Client: A glutamate on a helix of my target, the molybdopterin synthase sulfur carrier subunit, sits among several loops of my antibody Fv. What does this site want from a binder?

The target is: MDDLGSDIKAVKIKLLFFGSLAESMGEREIEVVLSKGTTISQLLDRFQLSDIVNNGVKVAINGEIIQNHGEIIADSSEVAFLPPFSGG

The starting design is: VH: QVQLVQSGAEVKKPGSSVKVSCKASGYTFSSSNINWVRQAPGQGLEYLGIINLLLDYTNYNEKFKGRVTITADKSTSTAYMELSSLRSEDTAVYYCARSSIFGPPSTDGMGVWGQGTMVTVSS VL: DVVMTQSPLSLPVTLGQPASISCRSSQSLVDYDGDNLLYWFQQRPGQSPRRLIYQASNRDSGVPDRFSGSGSGTDFTLKISRVEAEDVGVYYCMQSLEQPYTFGQGTKLEIK

The predicted pose of the binder on its target:
Amino acid sequence: MDDLGSDIKAVKIKLLFFGSLAESMGEREIEVVLSKGTTISQLLDRFQLSDIVNNGVKVAINGEIIQNHGEIIADSSEVAFLPPFSGG
Amino acid sequence: QVQLVQSGAEVKKPGSSVKVSCKASGYTFSSSNINWVRQAPGQGLEYLGIINLLLDYTNYNEKFKGRVTITADKSTSTAYMELSSLRSEDTAVYYCARSSIFGPPSTDGMGVWGQGTMVTVSS
Amino acid sequence: DVVMTQSPLSLPVTLGQPASISCRSSQSLVDYDGDNLLYWFQQRPGQSPRRLIYQASNRDSGVPDRFSGSGSGTDFTLKISRVEAEDVGVYYCMQSLEQPYTFGQGTKLEIK
């Protein structure tokens, strides 16, 4: 390894969109690449998703709803967007 | 009012490419999807693919074997569909259709269509 | 791909009589919200497709109330309670649950 050290500078994650969000986005699952150290809050800002989350869409990482949006998103994470939904 | 206006009809030779434009007005282009659909004469509707302008994400129908490319210029609110290596069976009317990302469900599912662009591929 | 199958493919109807068009999908179109991601389009001769029904049963603004959609899961129906001359055209169902989005073959409605 490693001409410039051994730091991983980017992470690859999956965005998962549930319910009406999946149709709105045109796809249920979208892979994106983020800079290492990107927080949930930064992800939301980058993709203009802050407003829908502020209006009730929940964010889950690897199946767990996350309240702290300052948390850093790890490589290979699945970040899910869950509308406020009363079931099906 | 929401409107999609497409470029004019084209006559192309086999093996060439065509690039159809779709100019949007009356809504926020950068937070929407543009879908592309075609219809050969006397035939049904066939889905080509989508561009999600919020995420800069594209998905193409595998049926076209990498011949379709969908792009956009946000500064001019214009989407483009390019089809390469044209064959006579690509003769069709090509449509763009829009859905909103942040709108109510009534704005999903290709609620607004362009007028169509006839592309004729002949020798 | 989700296969969408329409029947009938040709539908001659007497003016003023009801019409019914069936659409069946190869898998359930119910999303996590419980909504059916099934759409109906009308294409009059020489025109672009026009959406009539979104999410199986919701009529678009400006669509006459003689048009209604119903069904859930894999089986869907578009009904016209009394066919008028302006209803001549081809009707398509479409699913938006999975990419690529897919259409039925179309049902050509004609006045006999």
């Amino acid at each position: 390894m490693d001409d410039l050290g051994s730091d991983i500078k980017a992470v690859k994650i999956k965005l998962l969109f549930f319910g009406s969000l999946a149709e709105s986005m045109g796809e249920r699952e979208i892979e994106v690449v983020l800079s290492k150290g990107t927080t949930i809050s930064q992800l939301l800002d980058r993709f203009q998703l802050s407003d829908i989350v502020n209006n009730g869409v929940k964010v889950a990482i690897n199946g767990e709803i996350i309240q702290n949006h300052g948390e850093i998103i790890a490589d290979s994470s699945e970040v899910a967007f869950l509308p406020p939904f009363s079931g099906g | 009012q929401v409107q999609l206006v497409q470029s004019g009809a084209e006559v192309k030779k086999p093996g060439s490419s065509v690039k159809v434009s779709c100019k949007a007005s009356g809504y926020t282009f950068s937070s929407s999807n543009i879908n592309w659909v075609r219809q050969a004469p006397g035939q049904g509707l066939e889905y080509l693919g989508i561009i999600n302008l919020l995420l800069d994400y594209t998905n193409y129908n595998e049926k076209f074997k990498g011949r379709v490319t969908i792009t956009a210029d946000k500064s001019t609110s214009t989407a483009y569909m390019e089809l390469s290596s044209l064959r006579s069976e690509d003769t069709a009317v090509y449509y763009c259709a829009r859905s909103s990302i942040f709108g109510p469900p009534s704005t999903d599912g290709m609620g607004v269509w362009g007028q169509g662009t006839m592309v004729t591929v002949s020798s | 791909d989700v296969v969408m199958t329409q029947s009938p493919l040709s539908l001659p109807v007497t003016l003023g009589q009801p019409a019914s068009i069936s659409c069946r999908s190869s898998q359930s179109l119910v999303d996590y919200d419980g909504d059916n991601l099934l759409y109906w389009f009308q294409q009059r001769p020489g025109q672009s497709p026009r959406r009539l029904i979104y999410q199986a049963s919701n009529r678009d603004s400006g669509v006459p109330d003689r048009f209604s959609g119903s069904g859930s899961g894999t089986d869907f129906t578009l009904k016209i309670s009394r066919v008028e001359a302006e209803d001549v055209g081809v009707y398509y169902c479409m699913q938006s649950l999975e990419q690529p989005y897919t259409f039925g073959q179309g049902t050509k409605l004609e006045i006999k």

Consultant: All structures and binding outcomes here come from a prediction model, and none is measured. That glutamate is Glu23. Numbering is sequential along each chain; antibody residues are marked VH or VL, and the rest are the target's.

Client: What happens with VH glycine 109 to arginine and VL tyrosine 32 to valine?

Consultant: The pair ranks lower than the start. VH Gly109 only grazes Glu23, while VL Tyr32 rests against Phe18. Valine may be too short to replace that ring, but the variant has no reliable pose to confirm it.

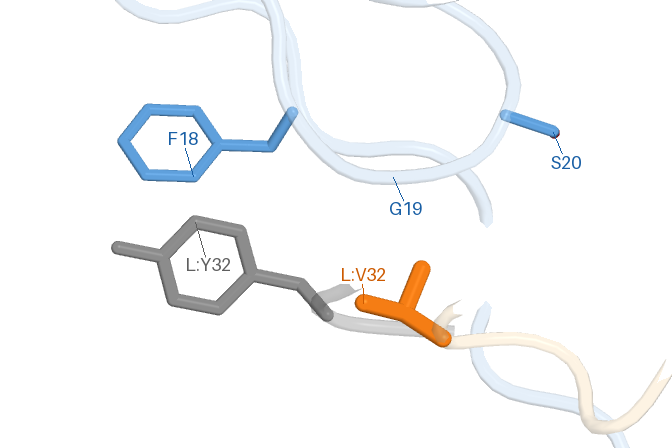
VL tyrosine 32 to valine, with the old side chain gray, the new one orange, and target residues Phe18, Gly19 and Ser20 blue. Only one of the repeated predictions is pictured each time, with dashes for its possible hydrogen bonds; the text counts only contacts that most of the models share.

Client: And VH glycine 109 to lysine, VL tyrosine 39 to tryptophan and VL leucine 97 to tyrosine?

Consultant: The ranking is about level, so the start stays. VH Lys109 forms a salt bridge with Glu23 and VL Tyr97 engages Arg28, but VL Trp39 loses tyrosine's hydrogen bond and packing with Glu23. Gains and losses may cancel.

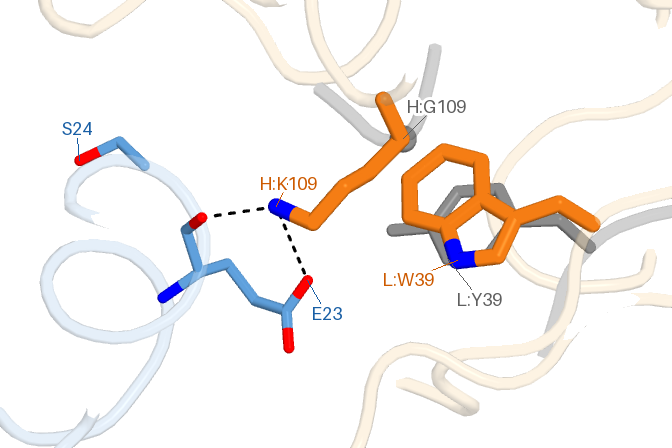
VH glycine 109 to lysine and VL tyrosine 39 to tryptophan, beside Glu23 and Ser24.

Client: What about VL aspartate 33 to isoleucine with VL glutamine 55 to tyrosine?

Consultant: Predicted binding is worse, with no dependable pose. VL Asp33 hydrogen-bonds to the Ser20 backbone, which isoleucine's side chain cannot do. VL Gln55 only brushes Glu23, though its replacement could also matter.

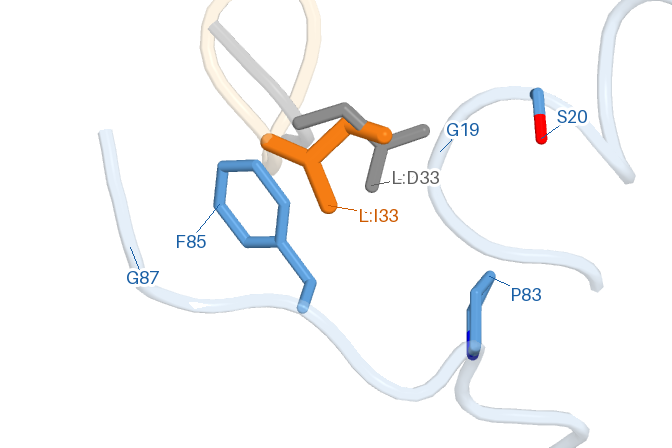
VL aspartate 33 to isoleucine, overlaid on the earlier pose near Gly19 and Ser20.

Client: VH glycine 109 to glutamine with VL serine 96 to glycine?

Consultant: The modelled interaction gets weaker, and its geometry is uncertain. VL Ser96, in CDR-L3, hydrogen-bonds to Glu23, so removing its hydroxyl plausibly costs that carboxylate a partner.

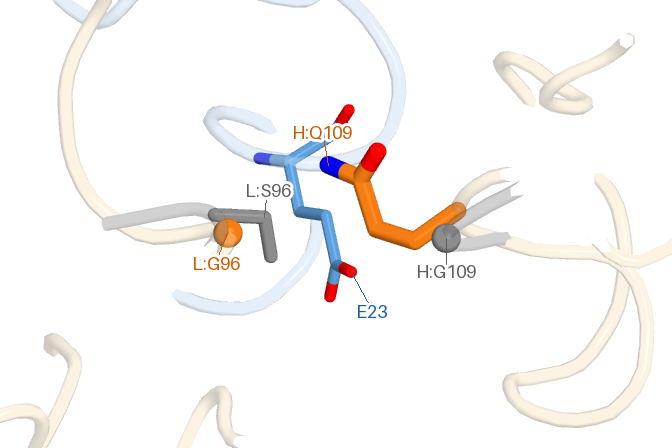
VL serine 96 to glycine and VH glycine 109 to glutamine, overlaid on the earlier pose at Glu23.

Client: How do VH leucine 54 to asparagine, VH aspartate 108 to proline and VL serine 96 to tyrosine fare?

Consultant: They rank lower. VH Leu54 lies against Met25, Phe47 and Gln48, and the other two original residues meet Glu23. Removing VH Asp108's like charge might help, but lost hydrophobic packing or added bulk could outweigh that. No trustworthy pose settles it.

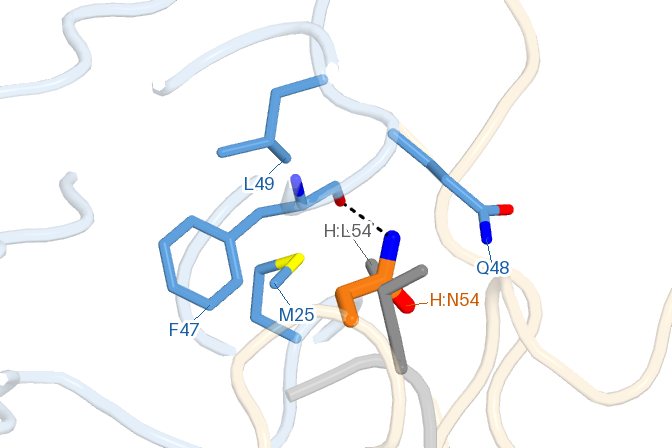
VH leucine 54 to asparagine, beside Met25, Phe47 and Gln48.

Client: Next, VH leucine 55 to isoleucine, VL aspartate 33 to isoleucine and VL tyrosine 101 to leucine?

Consultant: This variant is predicted to bind worse and cannot be placed confidently. It reshapes VH Leu55's fit against Phe17, Ile30 and Phe47, again removes a hydrogen-bond partner of Ser20, and replaces a ring skimming Glu23 and Gly26. The effects cannot be separated.

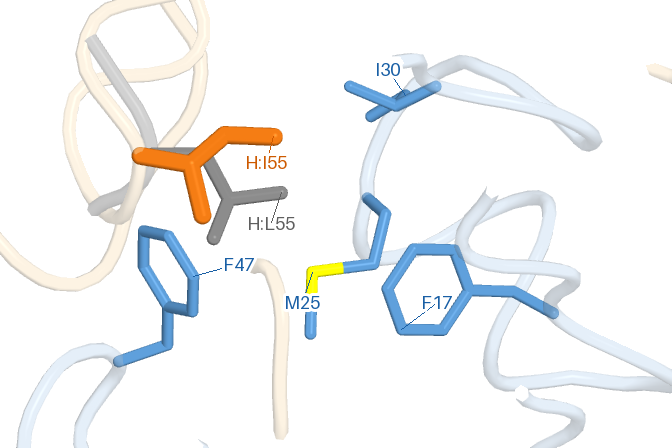
VH leucine 55 to isoleucine, overlaid on the earlier pose near Phe17, Ile30 and Phe47.

Client: And VH leucine 55 to aspartate alone?

Consultant: It ranks lower. No clear pose emerges, but the likely cost is putting a charge where leucine covers the hydrophobic patch of Phe17, Ile30 and Phe47.

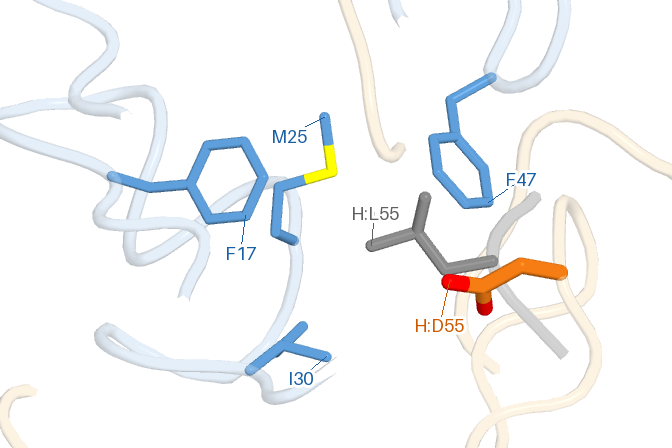
VH leucine 55 to aspartate, overlaid on the earlier pose near Phe17, Ile30 and Phe47.

Client: VH isoleucine 50 to arginine with VH phenylalanine 102 to leucine?

Consultant: The modelled interaction weakens, leaving the start as the best design so far. VH Ile50 scarcely reaches Gly26, while VH Phe102 covers Gln48, Leu49 and Ile52. Arginine may crowd the interface or leucine cover less, but the new contacts are uncertain.

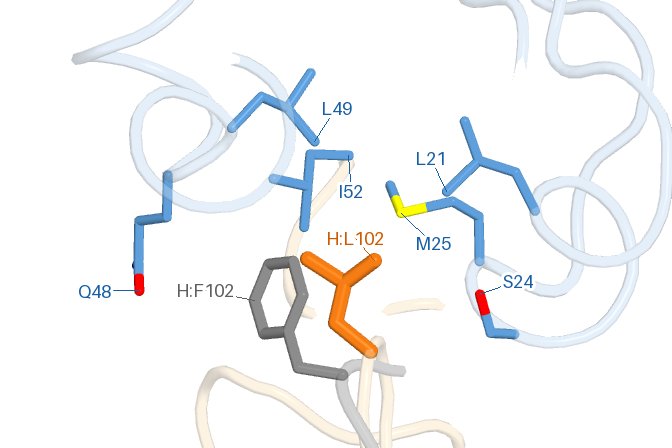
VH phenylalanine 102 to leucine, beside Gln48, Leu49 and Ile52.

Client: What about VH glycine 109 to lysine with VL serine 96 to arginine?

Consultant: This ranks higher, and both substitutions carry forward. Where serine offered a hydrogen bond, VL Arg96 makes a salt bridge with Glu23 and bonds to its backbone. VH Lys109 hydrogen-bonds to Ser24, and VH Asp108 no longer sits close to Glu23. Better charge matching probably helps, though neither substitution is isolated.

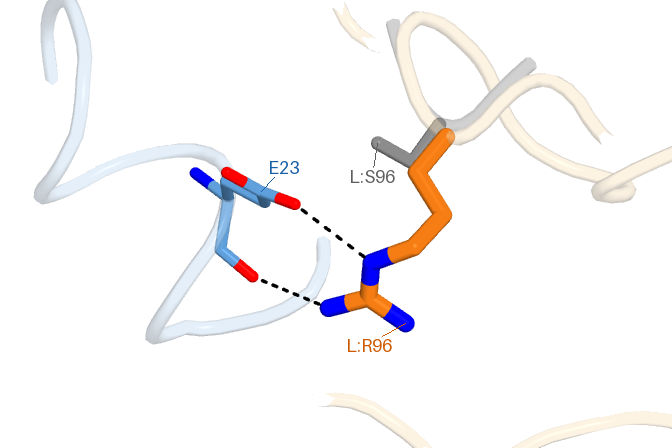
VL serine 96 to arginine, beside Glu23.

Client: Then VH lysine 109 to glycine, VH methionine 110 to leucine and VL arginine 96 to serine?

Consultant: Predicted binding worsens, so these are dropped. The pose is unreliable, but undoing both basic residues near Glu23 and Ser24 seems a likelier cause than replacing VH Met110, which has no stable target contact.

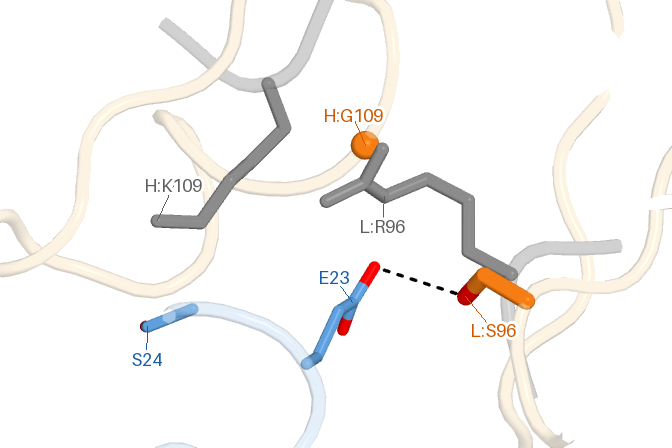
VL arginine 96 to serine and VH lysine 109 to glycine, beside Glu23 and Ser24.

Client: VH leucine 54 to aspartate with VL leucine 97 to phenylalanine?

Consultant: That ranks far lower, with no convincing pose. Aspartate probably suits Met25 and Phe47 poorly, as asparagine may have earlier. Disturbing VL Leu97's contact with Arg28 could contribute too.

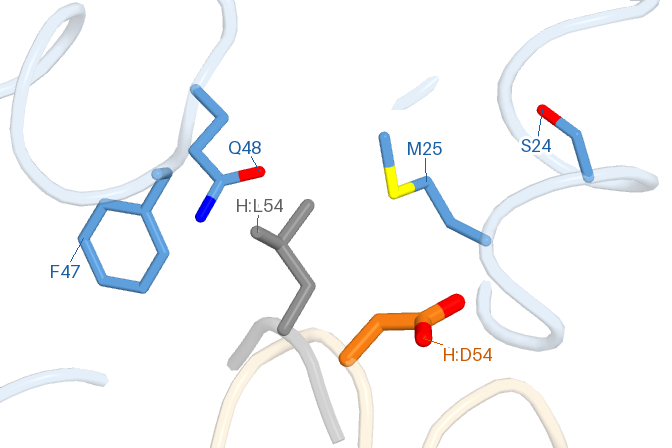
VH leucine 54 to aspartate, beside Met25, Phe47 and Gln48.

Client: What does VL glycine 34 to tyrosine do?

Consultant: The modelled interaction is essentially unchanged, and the substitution is not kept. Tyrosine reaches Gly87 where glycine had no lasting contact, but packing is lost between VH Leu55 and Met25, and between VL Asp33 and Gly19.

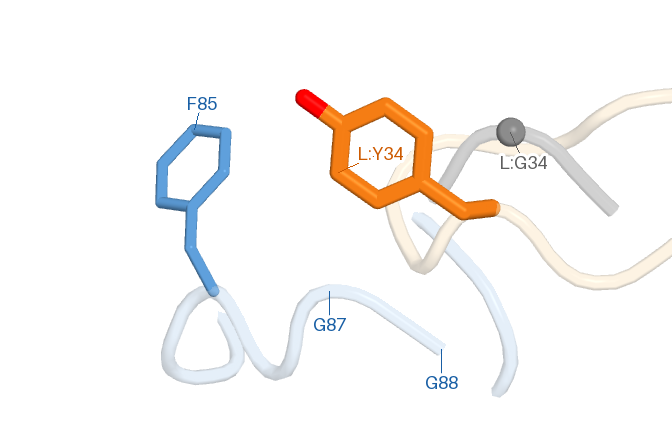
VL glycine 34 to tyrosine, beside Phe85, Gly87 and Gly88.

Client: And VH serine 100 to leucine, in CDR-H3?

Consultant: It is predicted to bind better and joins the best design so far. Serine and leucine both merely graze Ser24. VH Lys109 gains packing there, but the contacts do not really explain the result.

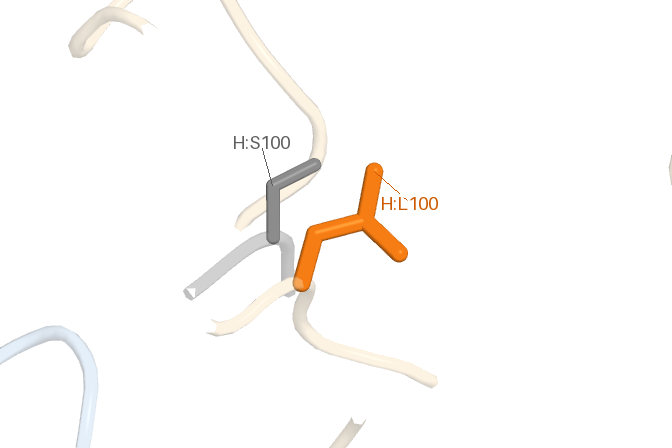
VH serine 100 to leucine, with no target residue close enough to draw.

Client: How about VL glycine 34 to tyrosine, VL aspartate 35 to valine and VL leucine 97 to tyrosine?

Consultant: The modelled interaction gets stronger, and all three stay. VL Val35 gains contact with Ser20, and VL Tyr97 adds packing to an existing backbone hydrogen bond with Arg28. VL Tyr34 finds no steady partner. Nearby, VL Asp31 gains bonds to Gly19 and Arg28, and VL Asp33 to Ser86, suggesting that CDR-L1 settles better, although VH Leu54 leaves Met25.

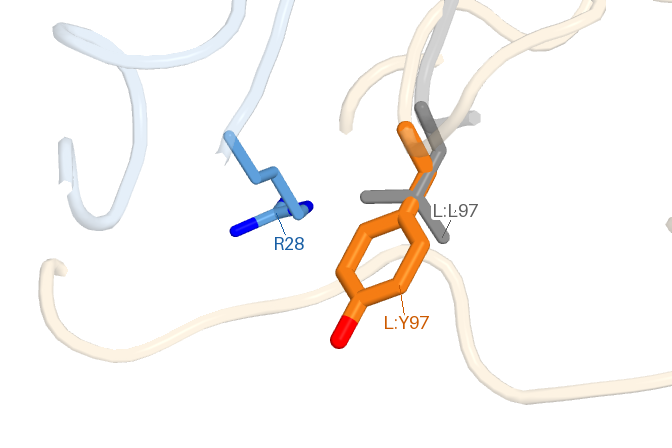
VL leucine 97 to tyrosine, beside Arg28.

Client: VH phenylalanine 102 to leucine, VL tyrosine 32 to tryptophan and VL aspartate 33 to glutamine?

Consultant: This round ranks far lower. VH Leu102 hardly reaches Gln48, where phenylalanine rested. VL Trp32 trades Leu82 and Phe85 for Phe18, and VL Gln33 keeps Ser20 but swaps Ser86 for Pro84. VL Asp31 loses its Gly19 hydrogen bond and Arg28 salt bridge, perhaps displaced by larger neighbours.

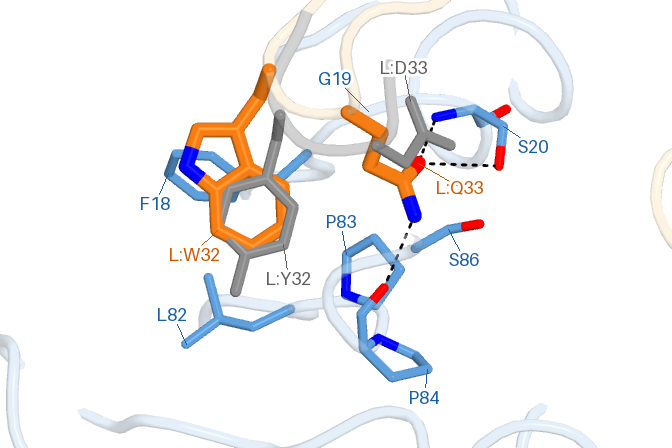
VL aspartate 33 to glutamine and VL tyrosine 32 to tryptophan, near Phe18, Ser20 and Pro83.

Client: And VL aspartate 31 to leucine with VL tyrosine 34 to threonine?

Consultant: The pair is predicted to bind worse and is set aside. VL Leu31 still touches Gly19 but loses the hydrogen bond there and the Arg28 salt bridge, while VL Asp33 loses the Ser20 backbone. Those losses seem the likelier cause, since neither VL Tyr34 nor VL Thr34 holds a steady contact.

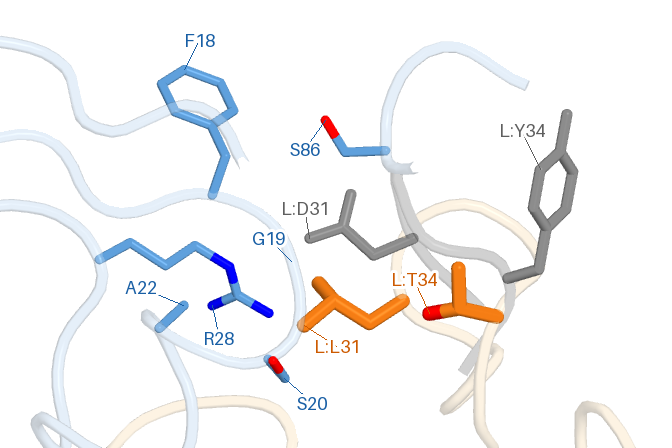
VL aspartate 31 to leucine and VL tyrosine 34 to threonine, near Gly19, Ser20 and Arg28.

Client: What about VL tyrosine 32 to leucine with VL tyrosine 39 to tryptophan?

Consultant: They rank higher and are both kept. VL Leu32 leans on Phe18, whereas tyrosine had come to lie on Leu82, Pro83 and Phe85. VL Trp39 keeps the packing against Glu23, but it and VL Gln55 lose their hydrogen bonds there. A new salt bridge from VH Lys109 to Glu23 may compensate.

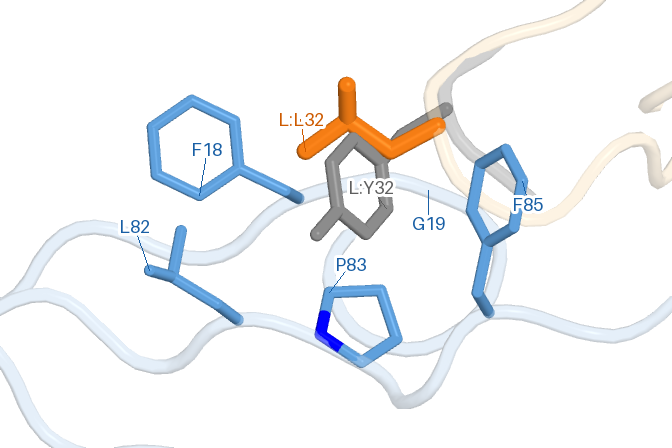
VL tyrosine 32 to leucine, beside Phe18, Leu82, Pro83 and Phe85.

Client: VH asparagine 33 to isoleucine with VL tyrosine 101 to histidine?

Consultant: The modelled interaction gets weaker, so neither stays. VH Ile33 exchanges asparagine's hydrogen bond to the Ser24 backbone for packing against Met25. VL His101 loses tyrosine's contact with Gly26, which VH Ile50 picks up, and VH Leu55 leaves Ile30. The new packing apparently does not repay the losses.

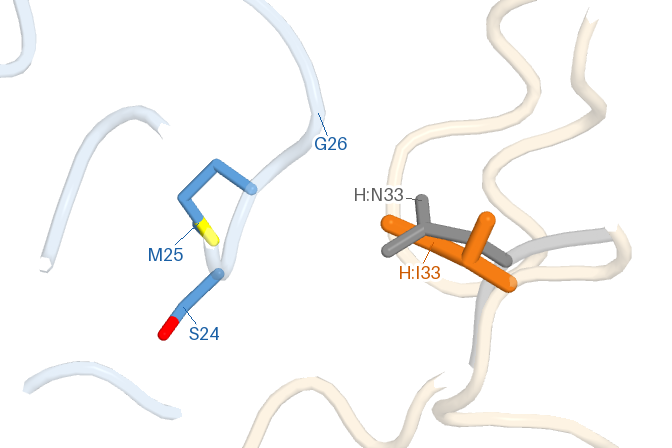
VH asparagine 33 to isoleucine, beside Ser24, Met25 and Gly26.

Client: Which design is best overall?

Consultant: The one carrying VH Leu100 and Lys109 with VL Leu32, Tyr34, Val35, Trp39, Arg96 and Tyr97. It ranks far higher than the start, and its interface is confidently predicted.

Its sequence is: VH: QVQLVQSGAEVKKPGSSVKVSCKASGYTFSSSNINWVRQAPGQGLEYLGIINLLLDYTNYNEKFKGRVTITADKSTSTAYMELSSLRSEDTAVYYCARSLIFGPPSTDKMGVWGQGTMVTVSS VL: DVVMTQSPLSLPVTLGQPASISCRSSQSLVDLDYVNLLWWFQQRPGQSPRRLIYQASNRDSGVPDRFSGSGSGTDFTLKISRVEAEDVGVYYCMQRYEQPYTFGQGTKLEIK

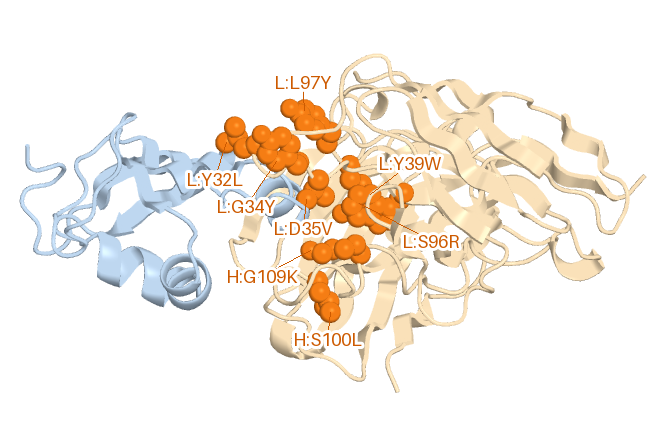
The final complex, with the target pale blue, the binder pale orange and side chains that differ from the start as orange spheres.

Client: So what does this target want?

Consultant: The predictions favor positive charge around Glu23, from VL Arg96 and VH Lys109, and hydrophobic side chains at VH Leu54 and Leu55 against the patch around Phe47. They favor short polar residues facing the target's backbone, namely VH Asn33, VL Asp33 and VL Asp31, which also pairs with Arg28. Aromatic VH Phe102 and VL Tyr97, with aliphatic VL Leu32 and Val35, supply further packing, while VH Leu100 helps for unclear reasons.

They disfavor acidic residues on the hydrophobic patch, stripping Glu23 of its partners, and trading hydrogen bonds to the backbone for greasy contacts. Most substitutions come in groups, so these patterns are firmer than the credit due to any one residue.